The surface covered here is a patch of helices, loops and a short strand, with charged side chains scattered among small and nonpolar ones. It belongs to an NAD(P)-binding domain-containing protein from Gammaproteobacteria, and the binder is an antibody Fv. Nothing is measured in a lab: every structure and every effect is computed.

Target: MQHRKITFIGAGNMARAIIAGLVAGGYPAKSISVCAPSPKNRDALAADYGIISSGDNVAYAREAEVVVLAVKPQMM

Starting design: VH: QVQLQQSGPELVKPGASVKMSCKASGYSYTVYYIGWVKQRTGQGLEWIGEIFPKKGITYYNEKFKDKATLTADKSSNTAYMQLSSLTSEDSAVYFCARSVLINGHFVDYWGQGTTVTVSS VL: DIELTQSPASLSASVGETVTITCRASGNIENEVAWYQQKQGKSPQLLVYKASNLEDGVPSRFSGSGSGTQYSLKINSLQPEDFGSYYCQHDYPVTPLTFGGGTKLEIK

Numbering runs sequentially along each chain. Binder residues are marked VH or VL, and unmarked residues are the target's. Each mutant is built on, and compared with, the best so far: the working design.

## Tryptophan in CDR-H1

What does VH Y33->W + VL I29->T do?

Prediction: The score is essentially level, so the working design stays. Like tyrosine, tryptophan rests against K30 and G50 and hydrogen-bonds to the G50 backbone, suggesting either large ring fits. VL 29 makes no lasting contact in either form.

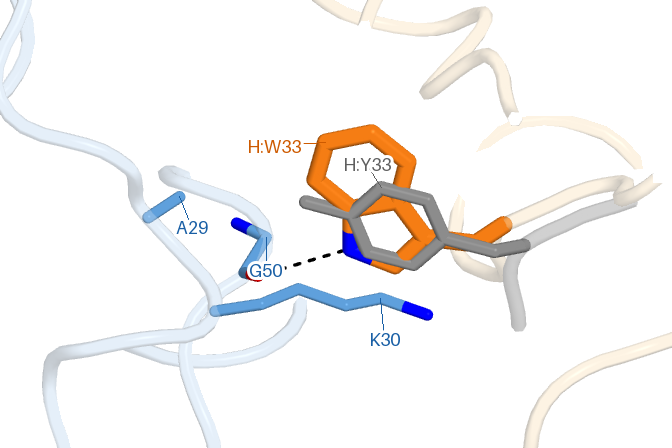
VH Y33->W near A29, K30 and G50, with the old side chain gray, the new one orange and target residues blue. These views use one predicted model apiece and draw its polar contacts as dashes; the discussion ignores those that don't recur across predictions.

## Two new charges

How does VH N103->E + VL Y92->R fare?

Prediction: This is a better predicted binder and becomes the working design. In CDR-H3, glutamate keeps asparagine's backbone hydrogen bond with S53, adding a salt bridge to R42 and hydrogen bonds to S54 and the G55 backbone. In CDR-L3, arginine trades tyrosine's packing on Y60 and E63 for an E63 salt bridge, despite the positive K5 nearby. Either charge pair could be helping.

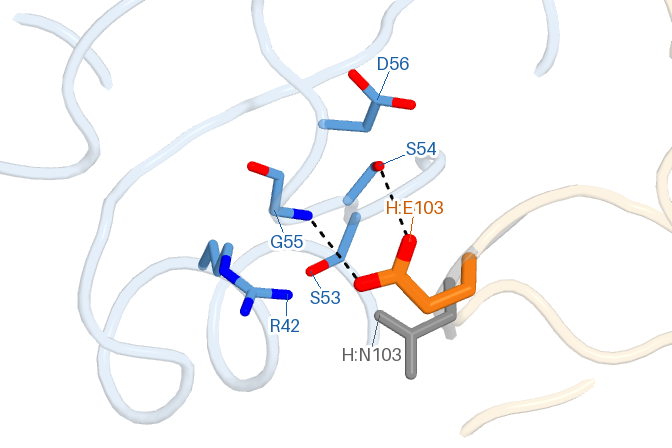
VH N103->E beside R42, S53, S54 and G55.

## Isoleucine in, isoleucine out

What about VH Y33->I + VH I102->E?

Prediction: The mutant is far less likely to bind, by the model. No reliable pose emerges, so explanations are tentative: VH 33 loses its ring, and VH 102, which lay against D43, may now repel that acid.

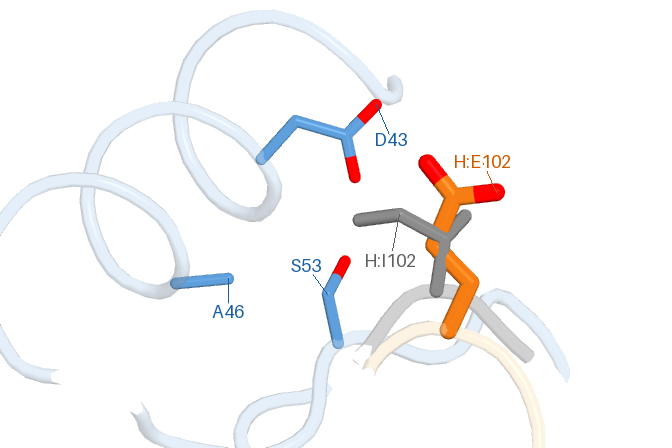
VH I102->E near D43, A46 and S53.

## Two small residues

Does VH V31->S + VL P93->A matter?

Prediction: The pair is superior by the score and is carried forward. Serine sits against A47 as valine did, while VL 93 goes from grazing K5 to grazing K30. These contacts don't explain the gain.

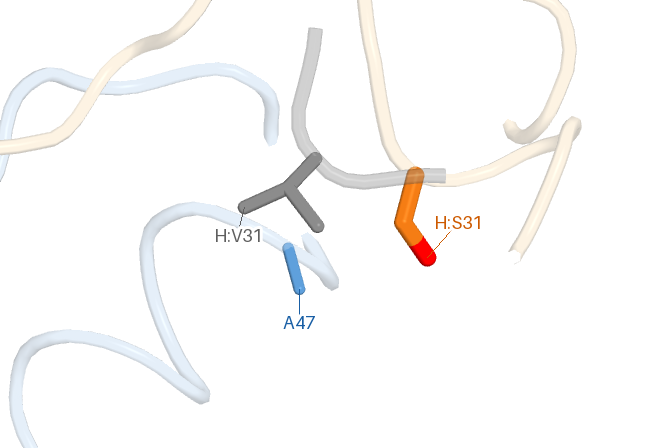
VH V31->S beside A47.

## Reshaping CDR-H2

What follows from VH E50->S + VH F52->P?

Prediction: The result is a much poorer predicted binder, with no trustworthy pose. The mutations remove a salt bridge to K30 and a ring covering D48, Y49 and G50. Either loss could be responsible.

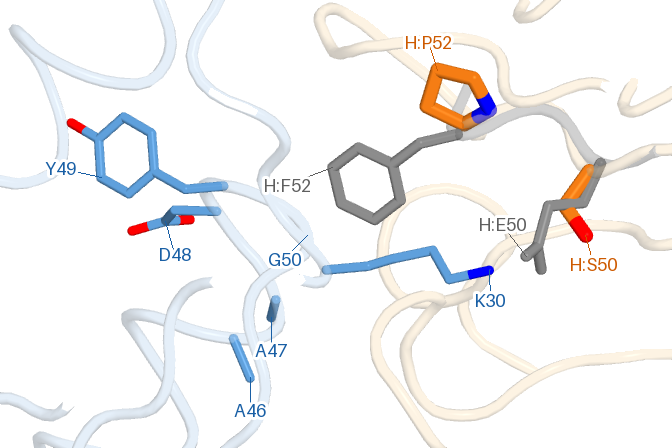
VH F52->P + VH E50->S, laid onto the earlier pose, near K30, D48, Y49 and G50.

## Glycine and tyrosine

How does VH E103->G + VL R92->Y compare?

Prediction: It is inferior by the score. Glycine keeps the S53 backbone bond but loses R42, S54 and G55, and tyrosine touches E63 without pairing with its charge. The salt bridges appear to add something that backbone bonding and packing alone do not.

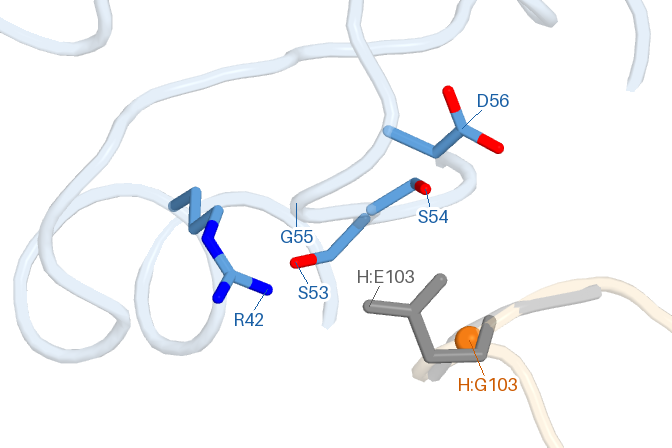
VH E103->G near R42, S53, S54 and G55.

## A pair in CDR-H1

What happens with VH S31->N + VH Y33->L?

Prediction: Binding becomes much less likely, by the model. Asparagine only brushes A47, where serine nestled. Leucine still reaches K30 but, with no polar group on its side chain, gives up the G50 hydrogen bond, along with the packing there.

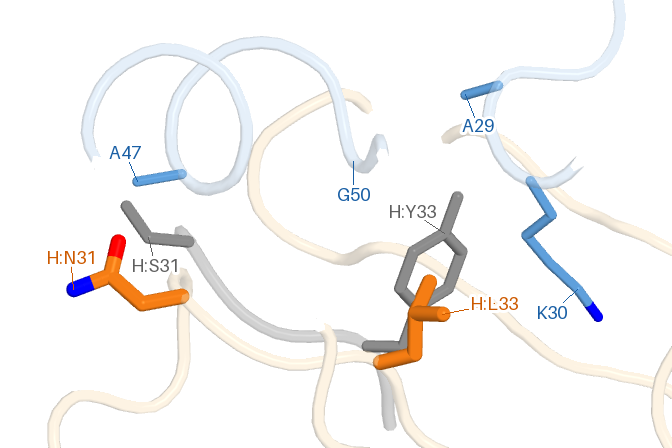
VH Y33->L + VH S31->N near K30, A47 and G50.

## Larger side chains

Where does VH I102->Y + VL T95->R land?

Prediction: It makes a poorer predicted binder. Tyrosine skims D43 where isoleucine packed, and neighboring VH E103 loses S54 and G55, so the ring may disturb the loop. VL 95 only grazes K30 before and after.

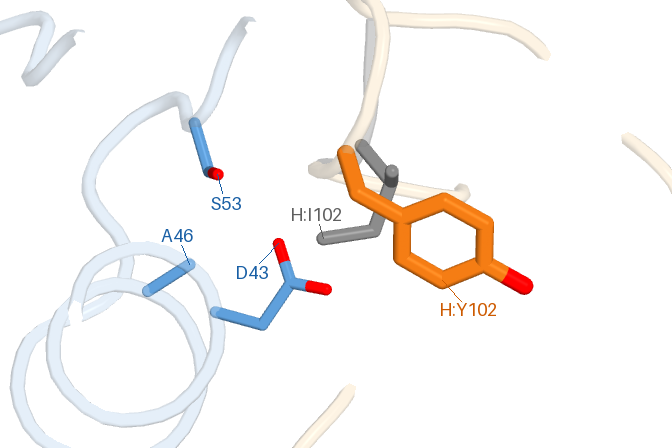
VH I102->Y near D43, A46 and S53.

## Histidine and tryptophan

What comes of VH Y33->H + VH G104->W?

Prediction: By the score, this mutant is far inferior. Histidine retains K30 and the G50 hydrogen bond, but not the G50 packing. Tryptophan loses glycine's backbone bond to Y60, perhaps because CDR-H3 has little room there.

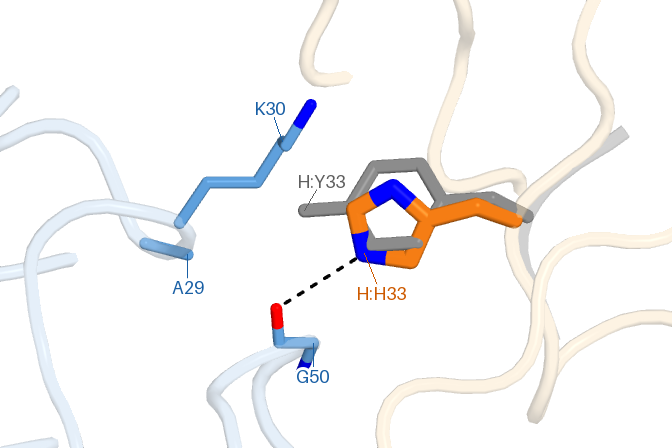
VH Y33->H near A29, K30 and G50.

## Polar residues in CDR-H3

What is the effect of VH L101->T + VH H105->Q?

Prediction: The mutant is more likely to bind, by the model, and takes over as the working design. Threonine gives up leucine's packing on G50 and I51 but hydrogen-bonds to the I51 backbone, keeping I52 and S53. VH 105 moves from K30 to I52. An exposed strand edge plausibly suits a small polar partner, though neither mutation is tested alone.

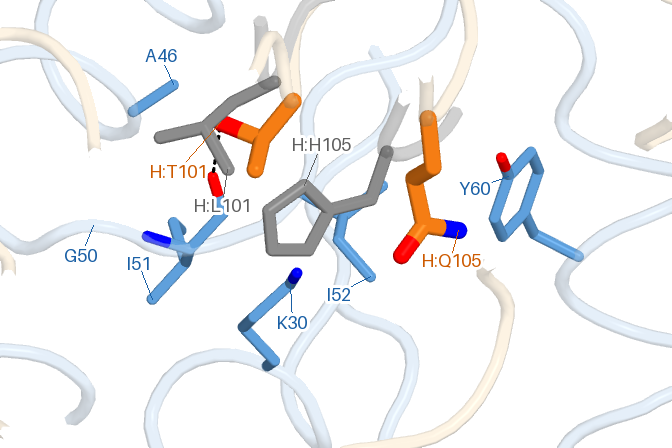
VH L101->T + VH H105->Q around K30, G50, I51 and I52.

## Alanine and valine

How does VH Y33->A + VH E103->V turn out?

Prediction: It is a far poorer predicted binder. Alanine holds neither K30 nor G50. Valine loses the R42 salt bridge and even the S53 backbone bond, so two separate footholds go at once.

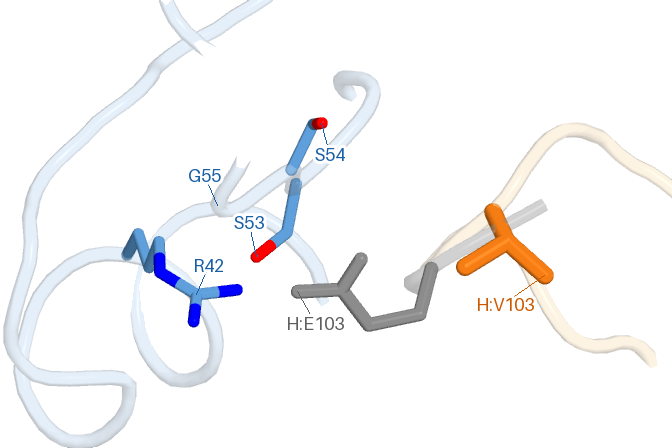
VH E103->V near R42, S53, S54 and G55.

## CDR-H2 and CDR-L3

Does VH K55->T + VL V94->P shift anything?

Prediction: The score hardly moves, and the working design stands. VH 55 leaves Y49 for a light touch on D48, while VL 94 swaps P28 and K30 for Q2. These contacts seem negotiable.

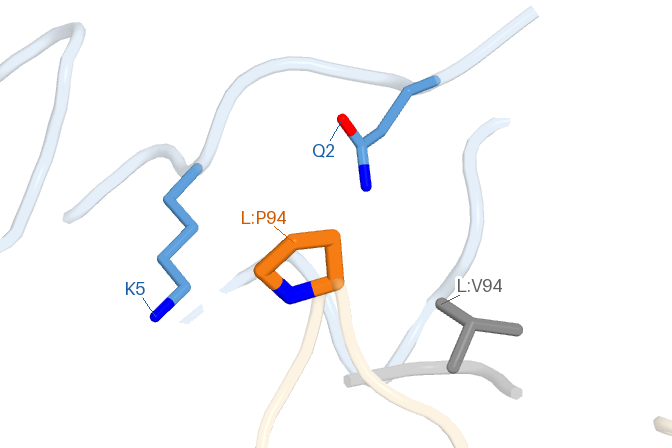
VL V94->P near Q2 and K5, with the old binder laid onto the new pose.

## Valine and methionine

And VH K55->V + VH Q105->M?

Prediction: This is about as likely to bind, by the model, and is not kept. Valine loosens the contact with Y49. Methionine lies against I52 as glutamine does, suggesting that reach matters more than polarity there.

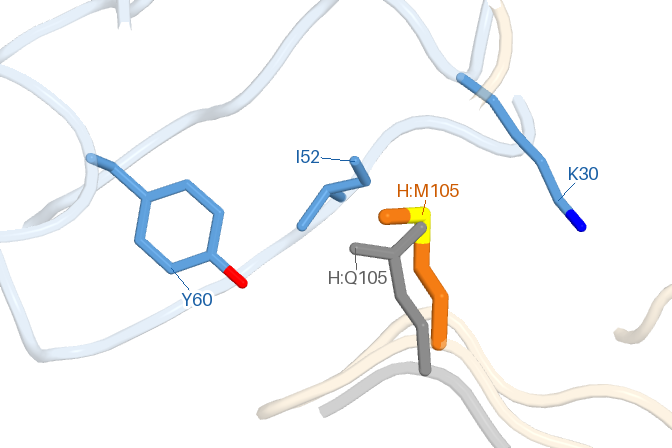
VH Q105->M near K30, I52 and Y60.

## Two rings

What does VH Q105->H + VL R92->Y give?

Prediction: The combination is inferior by the score. Histidine turns from I52 back to K30. Tyrosine stays against E63 but lacks arginine's salt bridge and its hydrogen bond to Y60. Both changes may contribute.

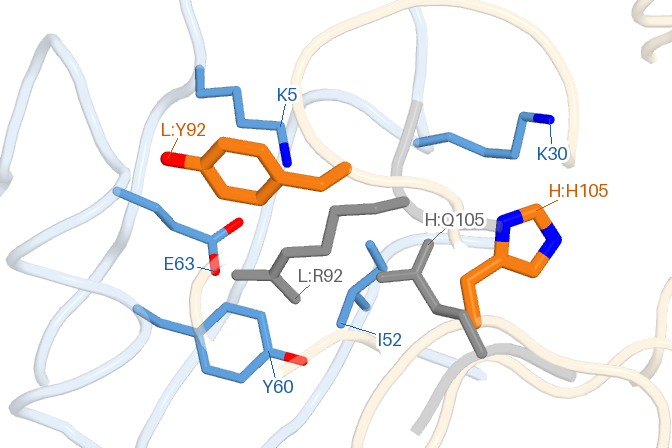
VL R92->Y + VH Q105->H among K30, I52, Y60 and E63.

## Threonine and asparagine

How about VH S31->T + VH S99->N?

Prediction: It is a comparable predicted binder, so nothing is carried forward. Threonine takes serine's place against A47, and VH 99 has no stable target contact either way.

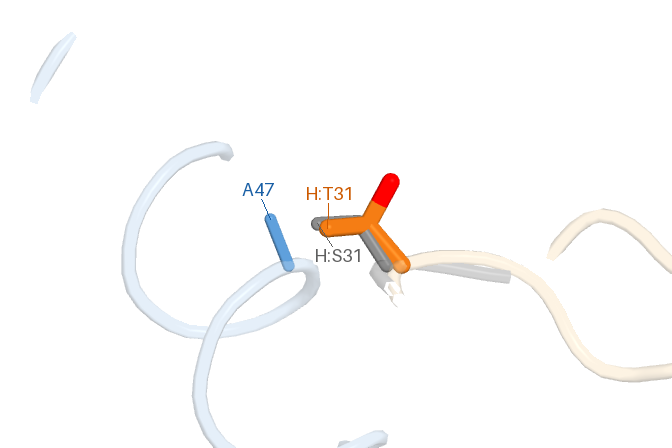
VH S31->T beside A47.

## One ring added, one removed

What results from VH S31->Y + VH F52->L?

Prediction: The model finds this much less likely to bind. Tyrosine still meets A47, but leucine only skims the surface where phenylalanine covered D48, Y49 and G50. The missing flat ring is a plausible cause, though bulk at VH 31 could also hurt.

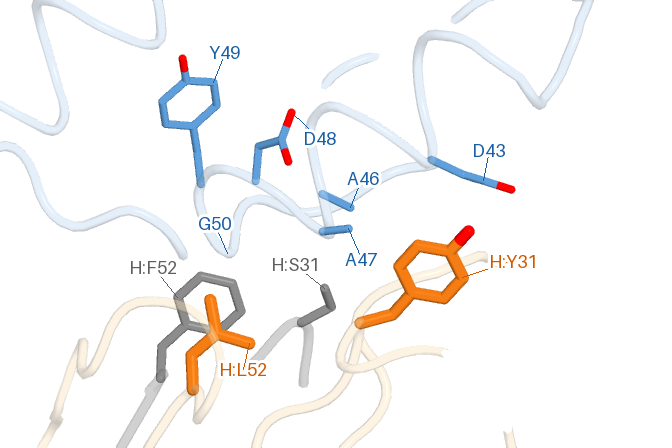
VH F52->L + VH S31->Y near A47, D48, Y49 and G50.

## Aspartate and lysine

What does VH Y33->D + VL R92->K bring?

Prediction: The mutant is greatly inferior by the score. Aspartate forms a salt bridge with K30 but abandons G50, while lysine keeps the E63 bridge and loses Y60. Matching charges apparently cannot replace the fuller contacts.

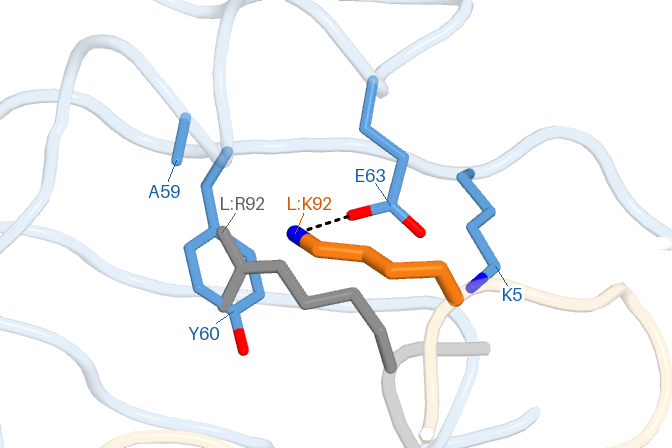
VL R92->K near K5, Y60 and E63, with the old binder laid onto the new pose.

## Histidine and serine

How does VH Y33->H + VH I57->S do?

Prediction: This is a poorer predicted binder. Histidine preserves tyrosine's contacts with K30 and G50, and serine loses only faint touches on V23, A29 and Y49. The contacts offer no clear explanation.

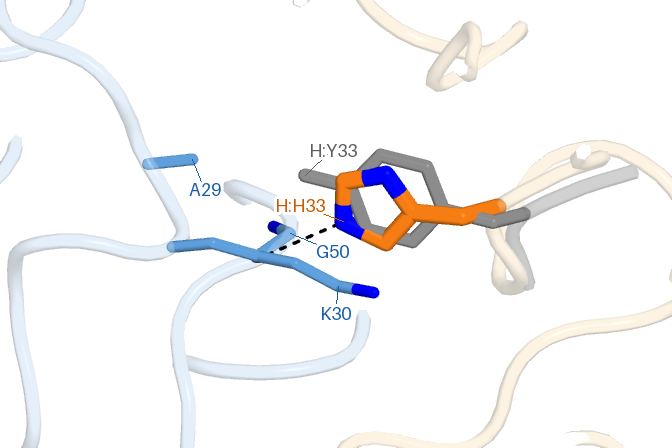
VH Y33->H near A29, K30 and G50.

## What this target wants

The best design carries VH V31->S + VH L101->T + VH N103->E + VH H105->Q + VL Y92->R + VL P93->A. It is a far better predicted binder than the start, with a confidently modelled interface.

Final design: VH: QVQLQQSGPELVKPGASVKMSCKASGYSYTSYYIGWVKQRTGQGLEWIGEIFPKKGITYYNEKFKDKATLTADKSSNTAYMQLSSLTSEDSAVYFCARSVTIEGQFVDYWGQGTTVTVSS VL: DIELTQSPASLSASVGETVTITCRASGNIENEVAWYQQKQGKSPQLLVYKASNLEDGVPSRFSGSGSGTQYSLKINSLQPEDFGSYYCQHDRAVTPLTFGGGTKLEIK

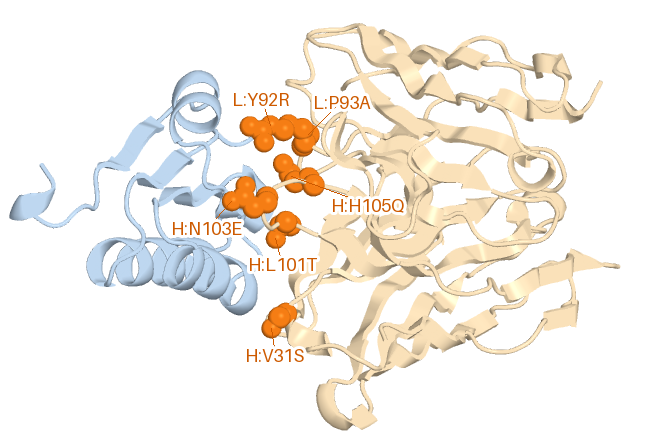
The final complex, with the target pale blue, the binder pale orange and side chains that differ from the start as orange spheres.

Because mutations come in pairs, single-position lessons remain inferences. The predictions favor a large aromatic at VH 33, tyrosine or tryptophan, that covers K30 and G50 and hydrogen-bonds to the G50 backbone. They also favor phenylalanine at VH 52, spanning D48 to G50.

Around those rings, they favor complementary charges: VH E103 with R42, VL R92 with E63, and VH E50 with K30. Along the strand, VH 101 and VH 103 bond to the S53 backbone, with threonine preferred at VH 101 and glutamine or methionine at VH 105 against I52. Serine or threonine suits VH 31, while VH 55 and VL 94 look tolerant.

The changes to avoid, by these predictions, are smaller side chains at VH 33 or VH 52, loss of the charges at VH 103 or VL 92, an acid or ring at VH 102, and bulk at VH 104.